Editing a minibinder against a transcriptional regulatory protein

Our target is a transcriptional regulatory protein from Alteromonadales, or possibly one domain of it.

Here is the target's sequence: MAVDNIEPRQSLEVSLDMDSFFPYQLTQLQSSVSDNIAEIYTGHFELTRHEWRILAVLGTGKALSAKQIGLMINLEKMQTSRALARMINKALIAKVEDRSDKRSSLLKLTPEGLRVHRELAPMVLAREQALLSVLSEDEHEQLKQIMDKLFAQSKAIQTQAK

And here is the starting minibinder: SLFEQMLNRMLRTYRSAKAKTTDKKEKLLLKILIEAVEAVKANPKNEKAKRVMMQLARRYYEKYVLQ

Folding the sequences together gives this model.
Amino acid sequence: MAVDNIEPRQSLEVSLDMDSFFPYQLTQLQSSVSDNIAEIYTGHFELTRHEWRILAVLGTGKALSAKQIGLMINLEKMQTSRALARMINKALIAKVEDRSDKRSSLLKLTPEGLRVHRELAPMVLAREQALLSVLSEDEHEQLKQIMDKLFAQSKAIQTQAK
Amino acid sequence: SLFEQMLNRMLRTYRSAKAKTTDKKEKLLLKILIEAVEAVKANPKNEKAKRVMMQLARRYYEKYVLQ
């Protein structure tokens, strides 16, 4: 019996193809988009990705705790603390006292931090519009709805697993 | 259309300026501005893209043309 044609017990196995695995596809897209934005803030402004995200989150002018900032940019406590310290040293953010919770301090953009945010925001928005320009208006609206559905389902699965 | 002709003229102008400049800051702004014009060409009804393009075009003019 020739060994060229092994009967296909393998046809019953599920294998993970990373290229078609949806969570991996999302990670790859996020990384690609993030790299396109990084060109804007790394050169002339000398910001890291984490520093840019902190600047963006604080751009509304609200004071936020380090914990809130870390949650909003999906960054661990230690890495958040290091990025905040660097931004304080660059005079882009400052601590303000939180009288309602003396165990935490809040962070806010300085006038220089706000100036840098105002310079970066239009360039970042232009790069966003360039990315989205491959989509029709209908496709863009559908994408927003699809993303909302996936976020809701992901949270529903987490709740049901309890 | 006259609008499309205007966008094409903007592209020719910005691409020529980008090829000539040695200022890294000017070159990056022109790169992003070219992308902004192309985004408007791709979706002429996109008002946000038009506003972003016009804001960057004004910044470029004020910083590098009026000097």

Every structure and binding outcome that follows was predicted by computer, and none was measured.

The first design changed the binder's leucine 56 to tryptophan, and it was a poorer predicted binder than the start. Leu56, in the third helix, had rested against the target's Pro122. With tryptophan there, the binder could no longer be placed reliably on the target. Perhaps the large ring needed more room than this spot offered. Leucine stayed.

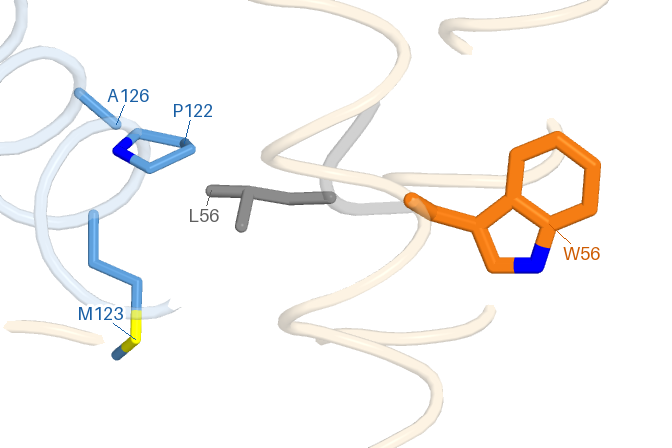
Leucine 56 to tryptophan, with the old side chain in gray, the new one in orange, and the target's Pro122, Met123 and Ala126 in blue. The close-ups each come from a single predicted structure, whose polar contacts are dashed; the description keeps to bonds found in a majority of the models.

Next, lysine 63 to arginine, further along that helix, gave a better predicted binder. Lys63 had made no lasting contact, whereas Arg63 formed a salt bridge with the target's Glu119. The binder's Arg59 also gained packing and a salt bridge with that glutamate, while its Asn43 lost a hydrogen bond to the backbone of the target's Ser133. Both side chains are positive, but arginine's broad, flat tip probably paired more readily with the carboxylate. This became the best design so far.

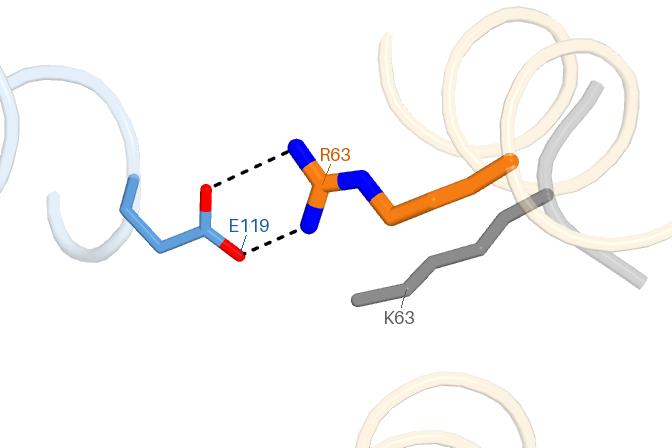
Lysine 63 to arginine, shown with the target's Glu119.

Now to the binder's second helix, where leucine 28 to arginine made a far poorer predicted binder. Leu28 had lain against the target's His44 and Met123, and the variant had no dependable binding arrangement. A charge is costly to take out of water, which may explain why it could not stand in for a greasy side chain. The edit was dropped.

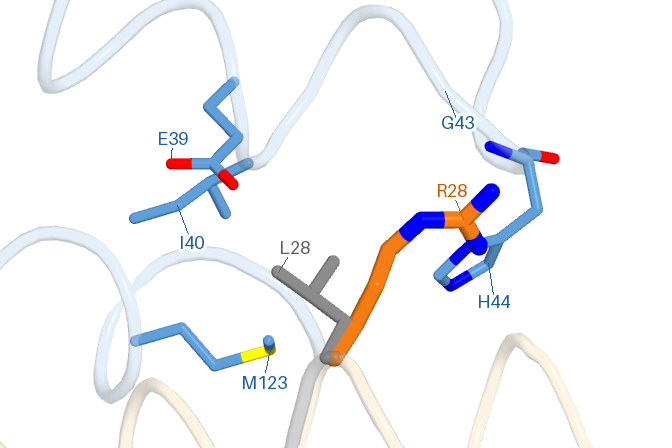
Leucine 28 to arginine, overlaid on the earlier design's pose near the target's Glu39, Ile40, His44 and Met123.

With leucine 28 to methionine, the design was about as good a predicted binder as the best so far. Met28 leaned on the target's Glu39 in place of His44 and Met123. Methionine is flexible, nonpolar and close to leucine in size, so this looked like an even trade. Leucine was retained.

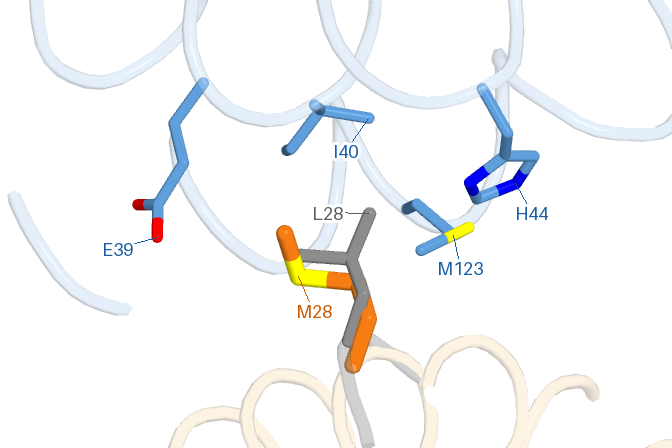
Leucine 28 to methionine, among the target's Glu39, Ile40, His44 and Met123.

The next design combined valine 52 to isoleucine with glutamine 55 to valine, and the result was a better predicted binder. Both sat in the third helix. Ile52 kept valine's contacts with the target's Leu125 and Ala126 and also reached Gln129. Val55 met the target's Pro122, as glutamine had. Meanwhile, the binder's Lys48 lost its salt bridge to the target's Glu128 and its packing against Gln129. A more hydrophobic face plausibly suited this largely nonpolar stretch, though we cannot divide the credit between the edits. Both were carried forward.

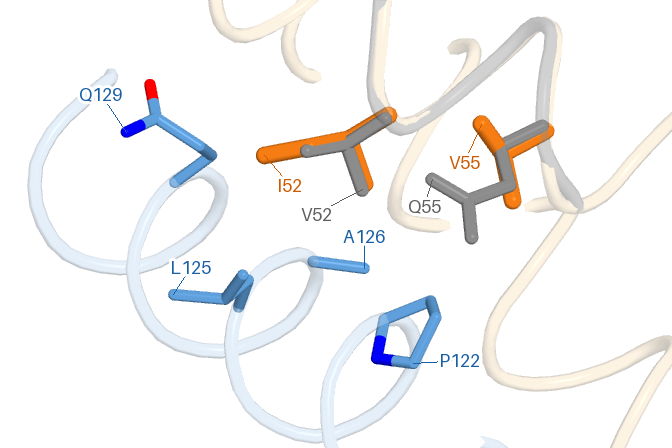
Valine 52 to isoleucine and glutamine 55 to valine, with the target's Pro122, Leu125, Ala126 and Gln129.

Changing leucine 28 to histidine produced a much poorer predicted binder. In the best design so far, Leu28 touched the target's Glu39 and Met123, but with histidine no trustworthy complex emerged. Histidine is usually uncharged, so polarity alone may have been enough to spoil this contact. The edit was set aside.

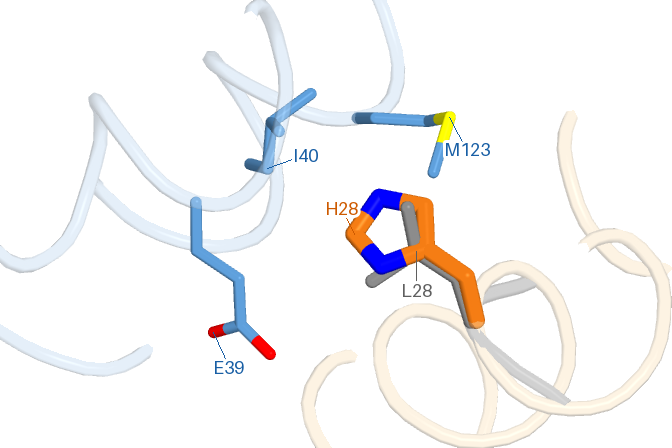
Leucine 28 to histidine, placed on the earlier design's pose beside the target's Glu39, Ile40 and Met123.

Then came arginine 63 to lysine, which left the design a poorer predicted binder. Position 63 lost its salt bridge to the target's Glu119, and so did the binder's Arg59. Notice that this mirrored the earlier edit in a new background, suggesting that positive charge alone did not secure the pairing. Arg63 remained.

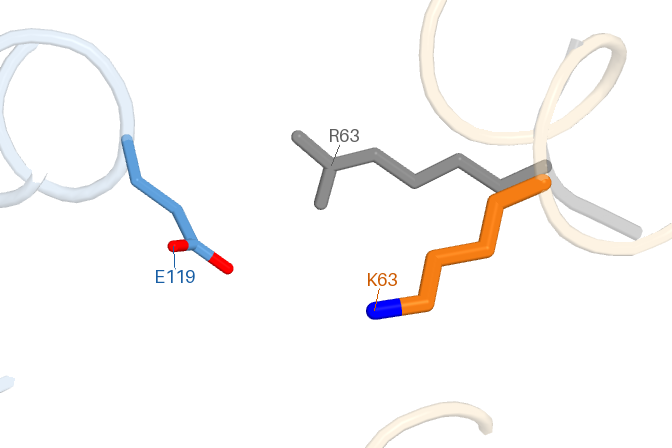
Arginine 63 to lysine, shown with the target's Glu119.

Alanine 49 to glycine and arginine 59 to leucine, together in the third helix, yielded a poorer predicted binder. Ala49 had sat against the target's Gln129, which glycine only grazed. Arg59 had hydrogen-bonded to the backbone of the target's Arg118 and Glu119, besides its packing and salt bridge with Glu119, while leucine hardly reached that glutamate. New contacts from the binder's Leu29 and Leu56 to the target's Met123 did not make up the difference. The lost polar bonds could be responsible, but so could glycine's tendency to loosen a helix. Neither edit was kept.

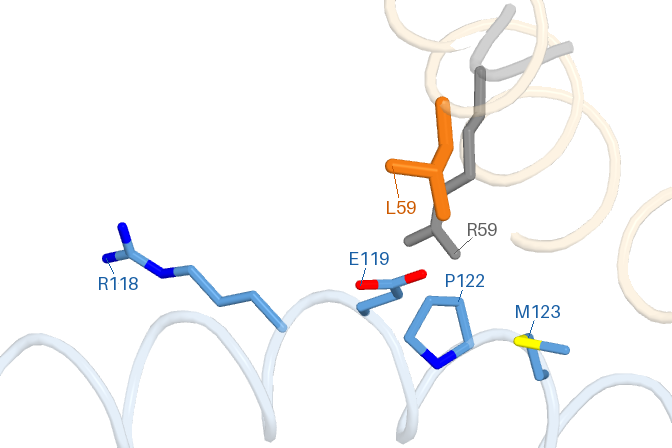
Arginine 59 to leucine, with the target's Arg118, Glu119, Pro122 and Met123.

Leucine 56 to valine made the design a far poorer predicted binder. Where leucine had met the target's Pro122, there was now no reliable fit to inspect. Valine is shorter and less comfortable in a helix. Since the larger tryptophan had also done harm, shape seemed to matter here beyond simple greasiness. Leu56 stayed.

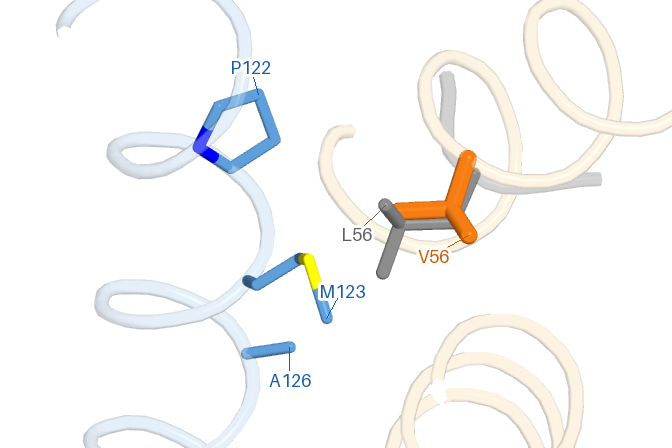
Leucine 56 to valine, superimposed on the earlier design's pose with the target's Pro122, Met123 and Ala126.

In the second helix, alanine 39 to glutamine gave a much poorer predicted binder. Alanine's methyl group had tucked against the target's Gln129, and the variant's placement was uncertain. The helices may have approached too closely here to admit a long, polar side chain. Alanine was kept.

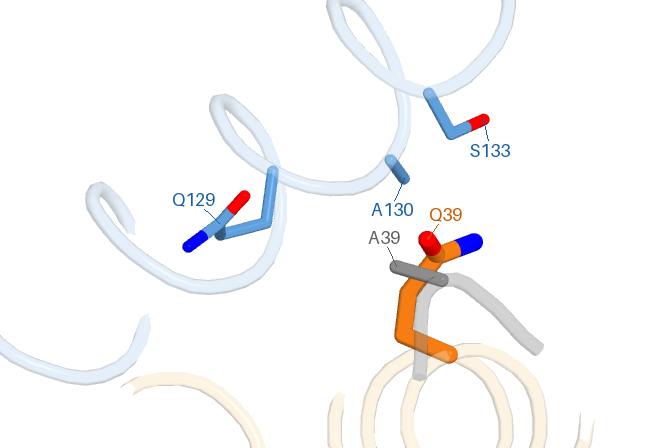
Alanine 39 to glutamine, near the target's Gln129, Ala130 and Ser133.

Another design paired lysine 25 to alanine with leucine 56 to methionine, and it was a far poorer predicted binder. Lys25, in the second helix, had rested on the target's His44, and Leu56 on its Pro122. Afterward, no convincing complex was found. That fitted the apparent need for leucine's shape at position 56, but shortening Lys25 could also have contributed. Both edits were discarded.

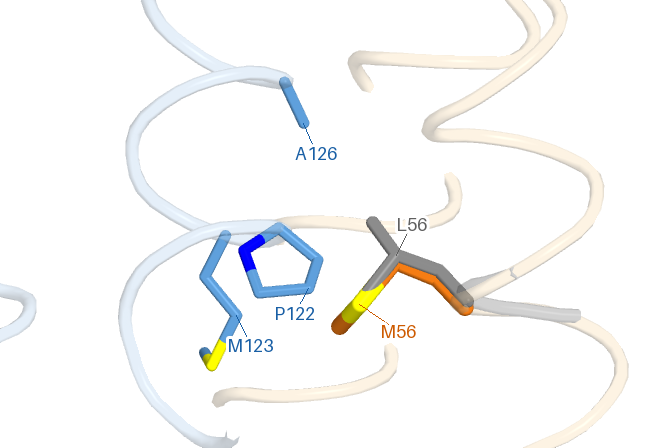
Leucine 56 to methionine, overlaid on the earlier design's pose with the target's Pro122, Met123 and Ala126.

Leucine 28 to arginine came up again, now alongside Ile52 and Val55, and once more the design was a much poorer predicted binder. Leucine's packing against the target's Glu39 and Met123 gave way to an unsettled arrangement. The changes in the third helix evidently could not offset a charge here, and leucine held its place.

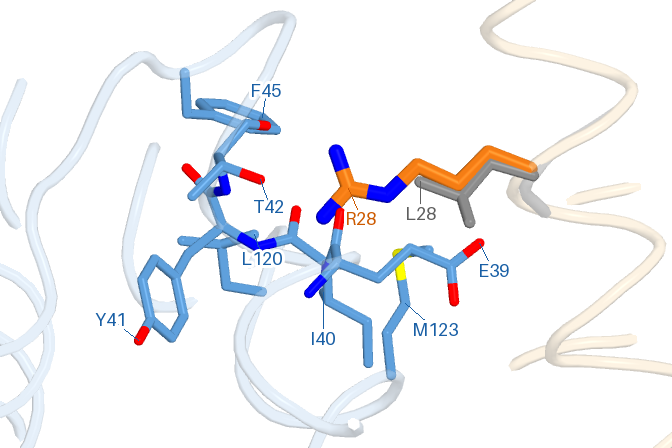
Leucine 28 to arginine, set on the earlier design's pose among target residues including Glu39, Ile40, Phe45 and Met123.

What about leucine 28 to phenylalanine? That design was a better predicted binder. Phe28 preserved the contacts with the target's Glu39 and Met123 and added Ile40, while the binder's Lys48 regained its salt bridge with the target's Glu128. The broad nonpolar ring probably covered this patch more fully than leucine did. It became the best design so far.

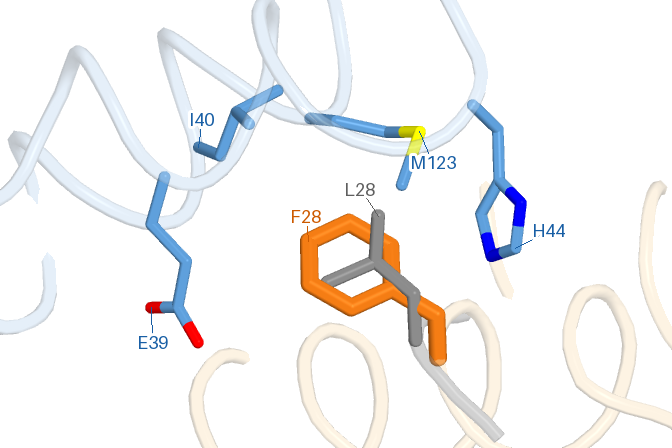
Leucine 28 to phenylalanine, with the target's Glu39, Ile40, His44 and Met123.

One helical turn along, isoleucine 32 to tryptophan resulted in a far poorer predicted binder. Ile32 had nestled against the target's Ile40 and Met123, and the variant could not be positioned with any certainty. It shared those partners with Phe28, so there may have been little space left for a bulky ring. Isoleucine was retained.

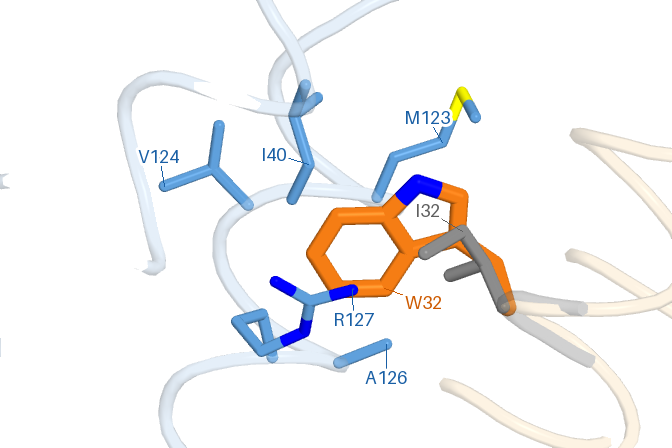
Isoleucine 32 to tryptophan, placed on the earlier design's pose near the target's Ile40, Met123, Val124, Ala126 and Arg127.

Phenylalanine 28 to asparagine gave a much poorer predicted binder. The ring had spanned the target's Glu39, Ile40 and Met123, and without it no dependable complex appeared. Asparagine is small and polar, and its result agreed with those for arginine and histidine in suggesting that this position needed a hydrophobic side chain. Phe28 stayed.

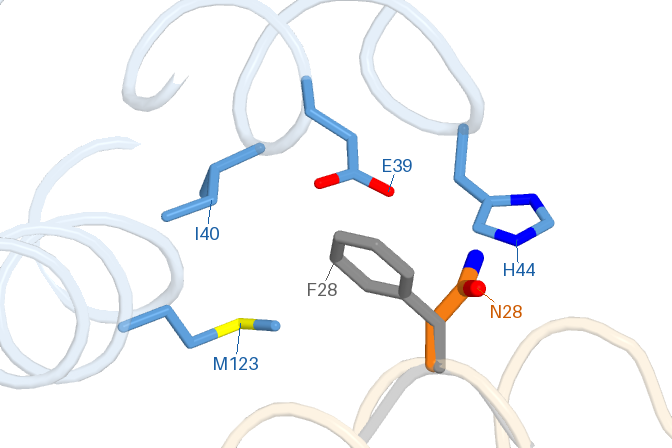
Phenylalanine 28 to asparagine, superimposed on the earlier design's pose with the target's Glu39, Ile40, His44 and Met123.

In the loop between the second and third helices, asparagine 43 to histidine produced a better predicted binder. Asn43 had only brushed the target's Glu137. His43 hydrogen-bonded to the backbone of the target's Ser133 and Leu135 and lay against Ser133, although the salt bridge from the binder's Lys48 to the target's Glu128 disappeared again. A ring that can both pack and hydrogen-bond seemed well suited to this exposed backbone. The edit was kept.

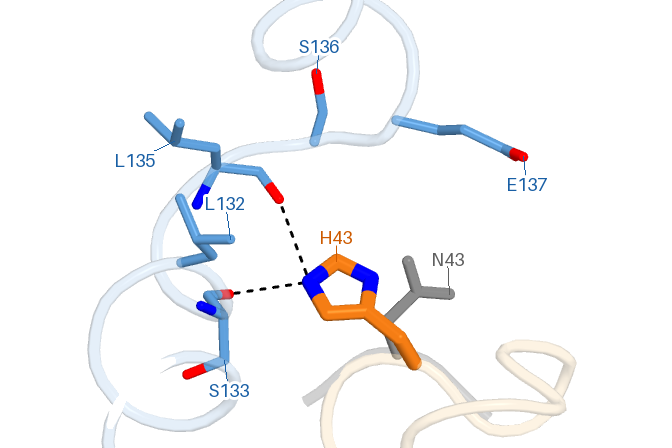
Asparagine 43 to histidine, with the target's Leu132, Ser133, Leu135, Ser136 and Glu137.

That design was the best overall, and a far better predicted binder than the start, with a confidently modelled interface. It carried Phe28, His43, Ile52, Val55 and Arg63.

Here is its sequence: SLFEQMLNRMLRTYRSAKAKTTDKKEKFLLKILIEAVEAVKAHPKNEKAKRIMMVLARRYYERYVLQ

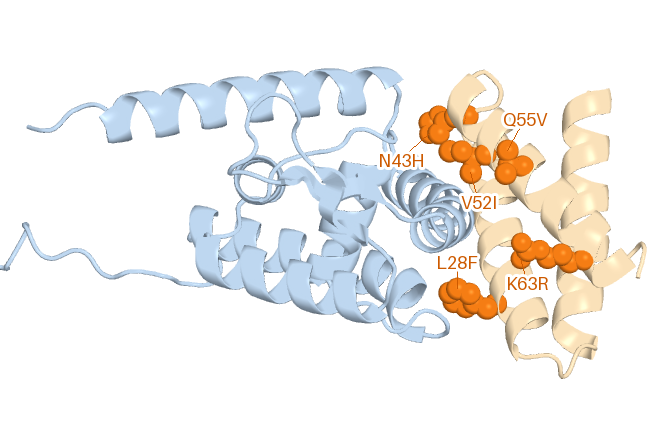
The whole final complex, with the target in pale blue, the binder in pale orange, and side chains that differ from the start as orange spheres.

So what did this target want from a binder? The predictions favored a closely fitted nonpolar center, with the binder's Phe28 and Ile32 on the target's Ile40 and Met123. Beside them, Ile52 covered the target's Leu125 and Ala126, Val55 and Leu56 met its Pro122, and the small Ala39 and Ala49 faced its Gln129.

Around that center, they favored arginines at binder positions 59 and 63 for the target's Glu119, and histidine at position 43 for its backbone near Ser133. Salt bridges from the binder's Lys31 and Glu35 to the target's Glu39 and Arg127, respectively, were present at both start and finish but were never tested, whereas the one from Lys48 appeared dispensable.

The predictions argued against polar or charged side chains at binder position 28, tryptophan at 32, glutamine at 39, lysine at 63, and replacing Ala49 and Arg59 together with glycine and leucine. At position 56, they favored keeping leucine over every design that replaced it.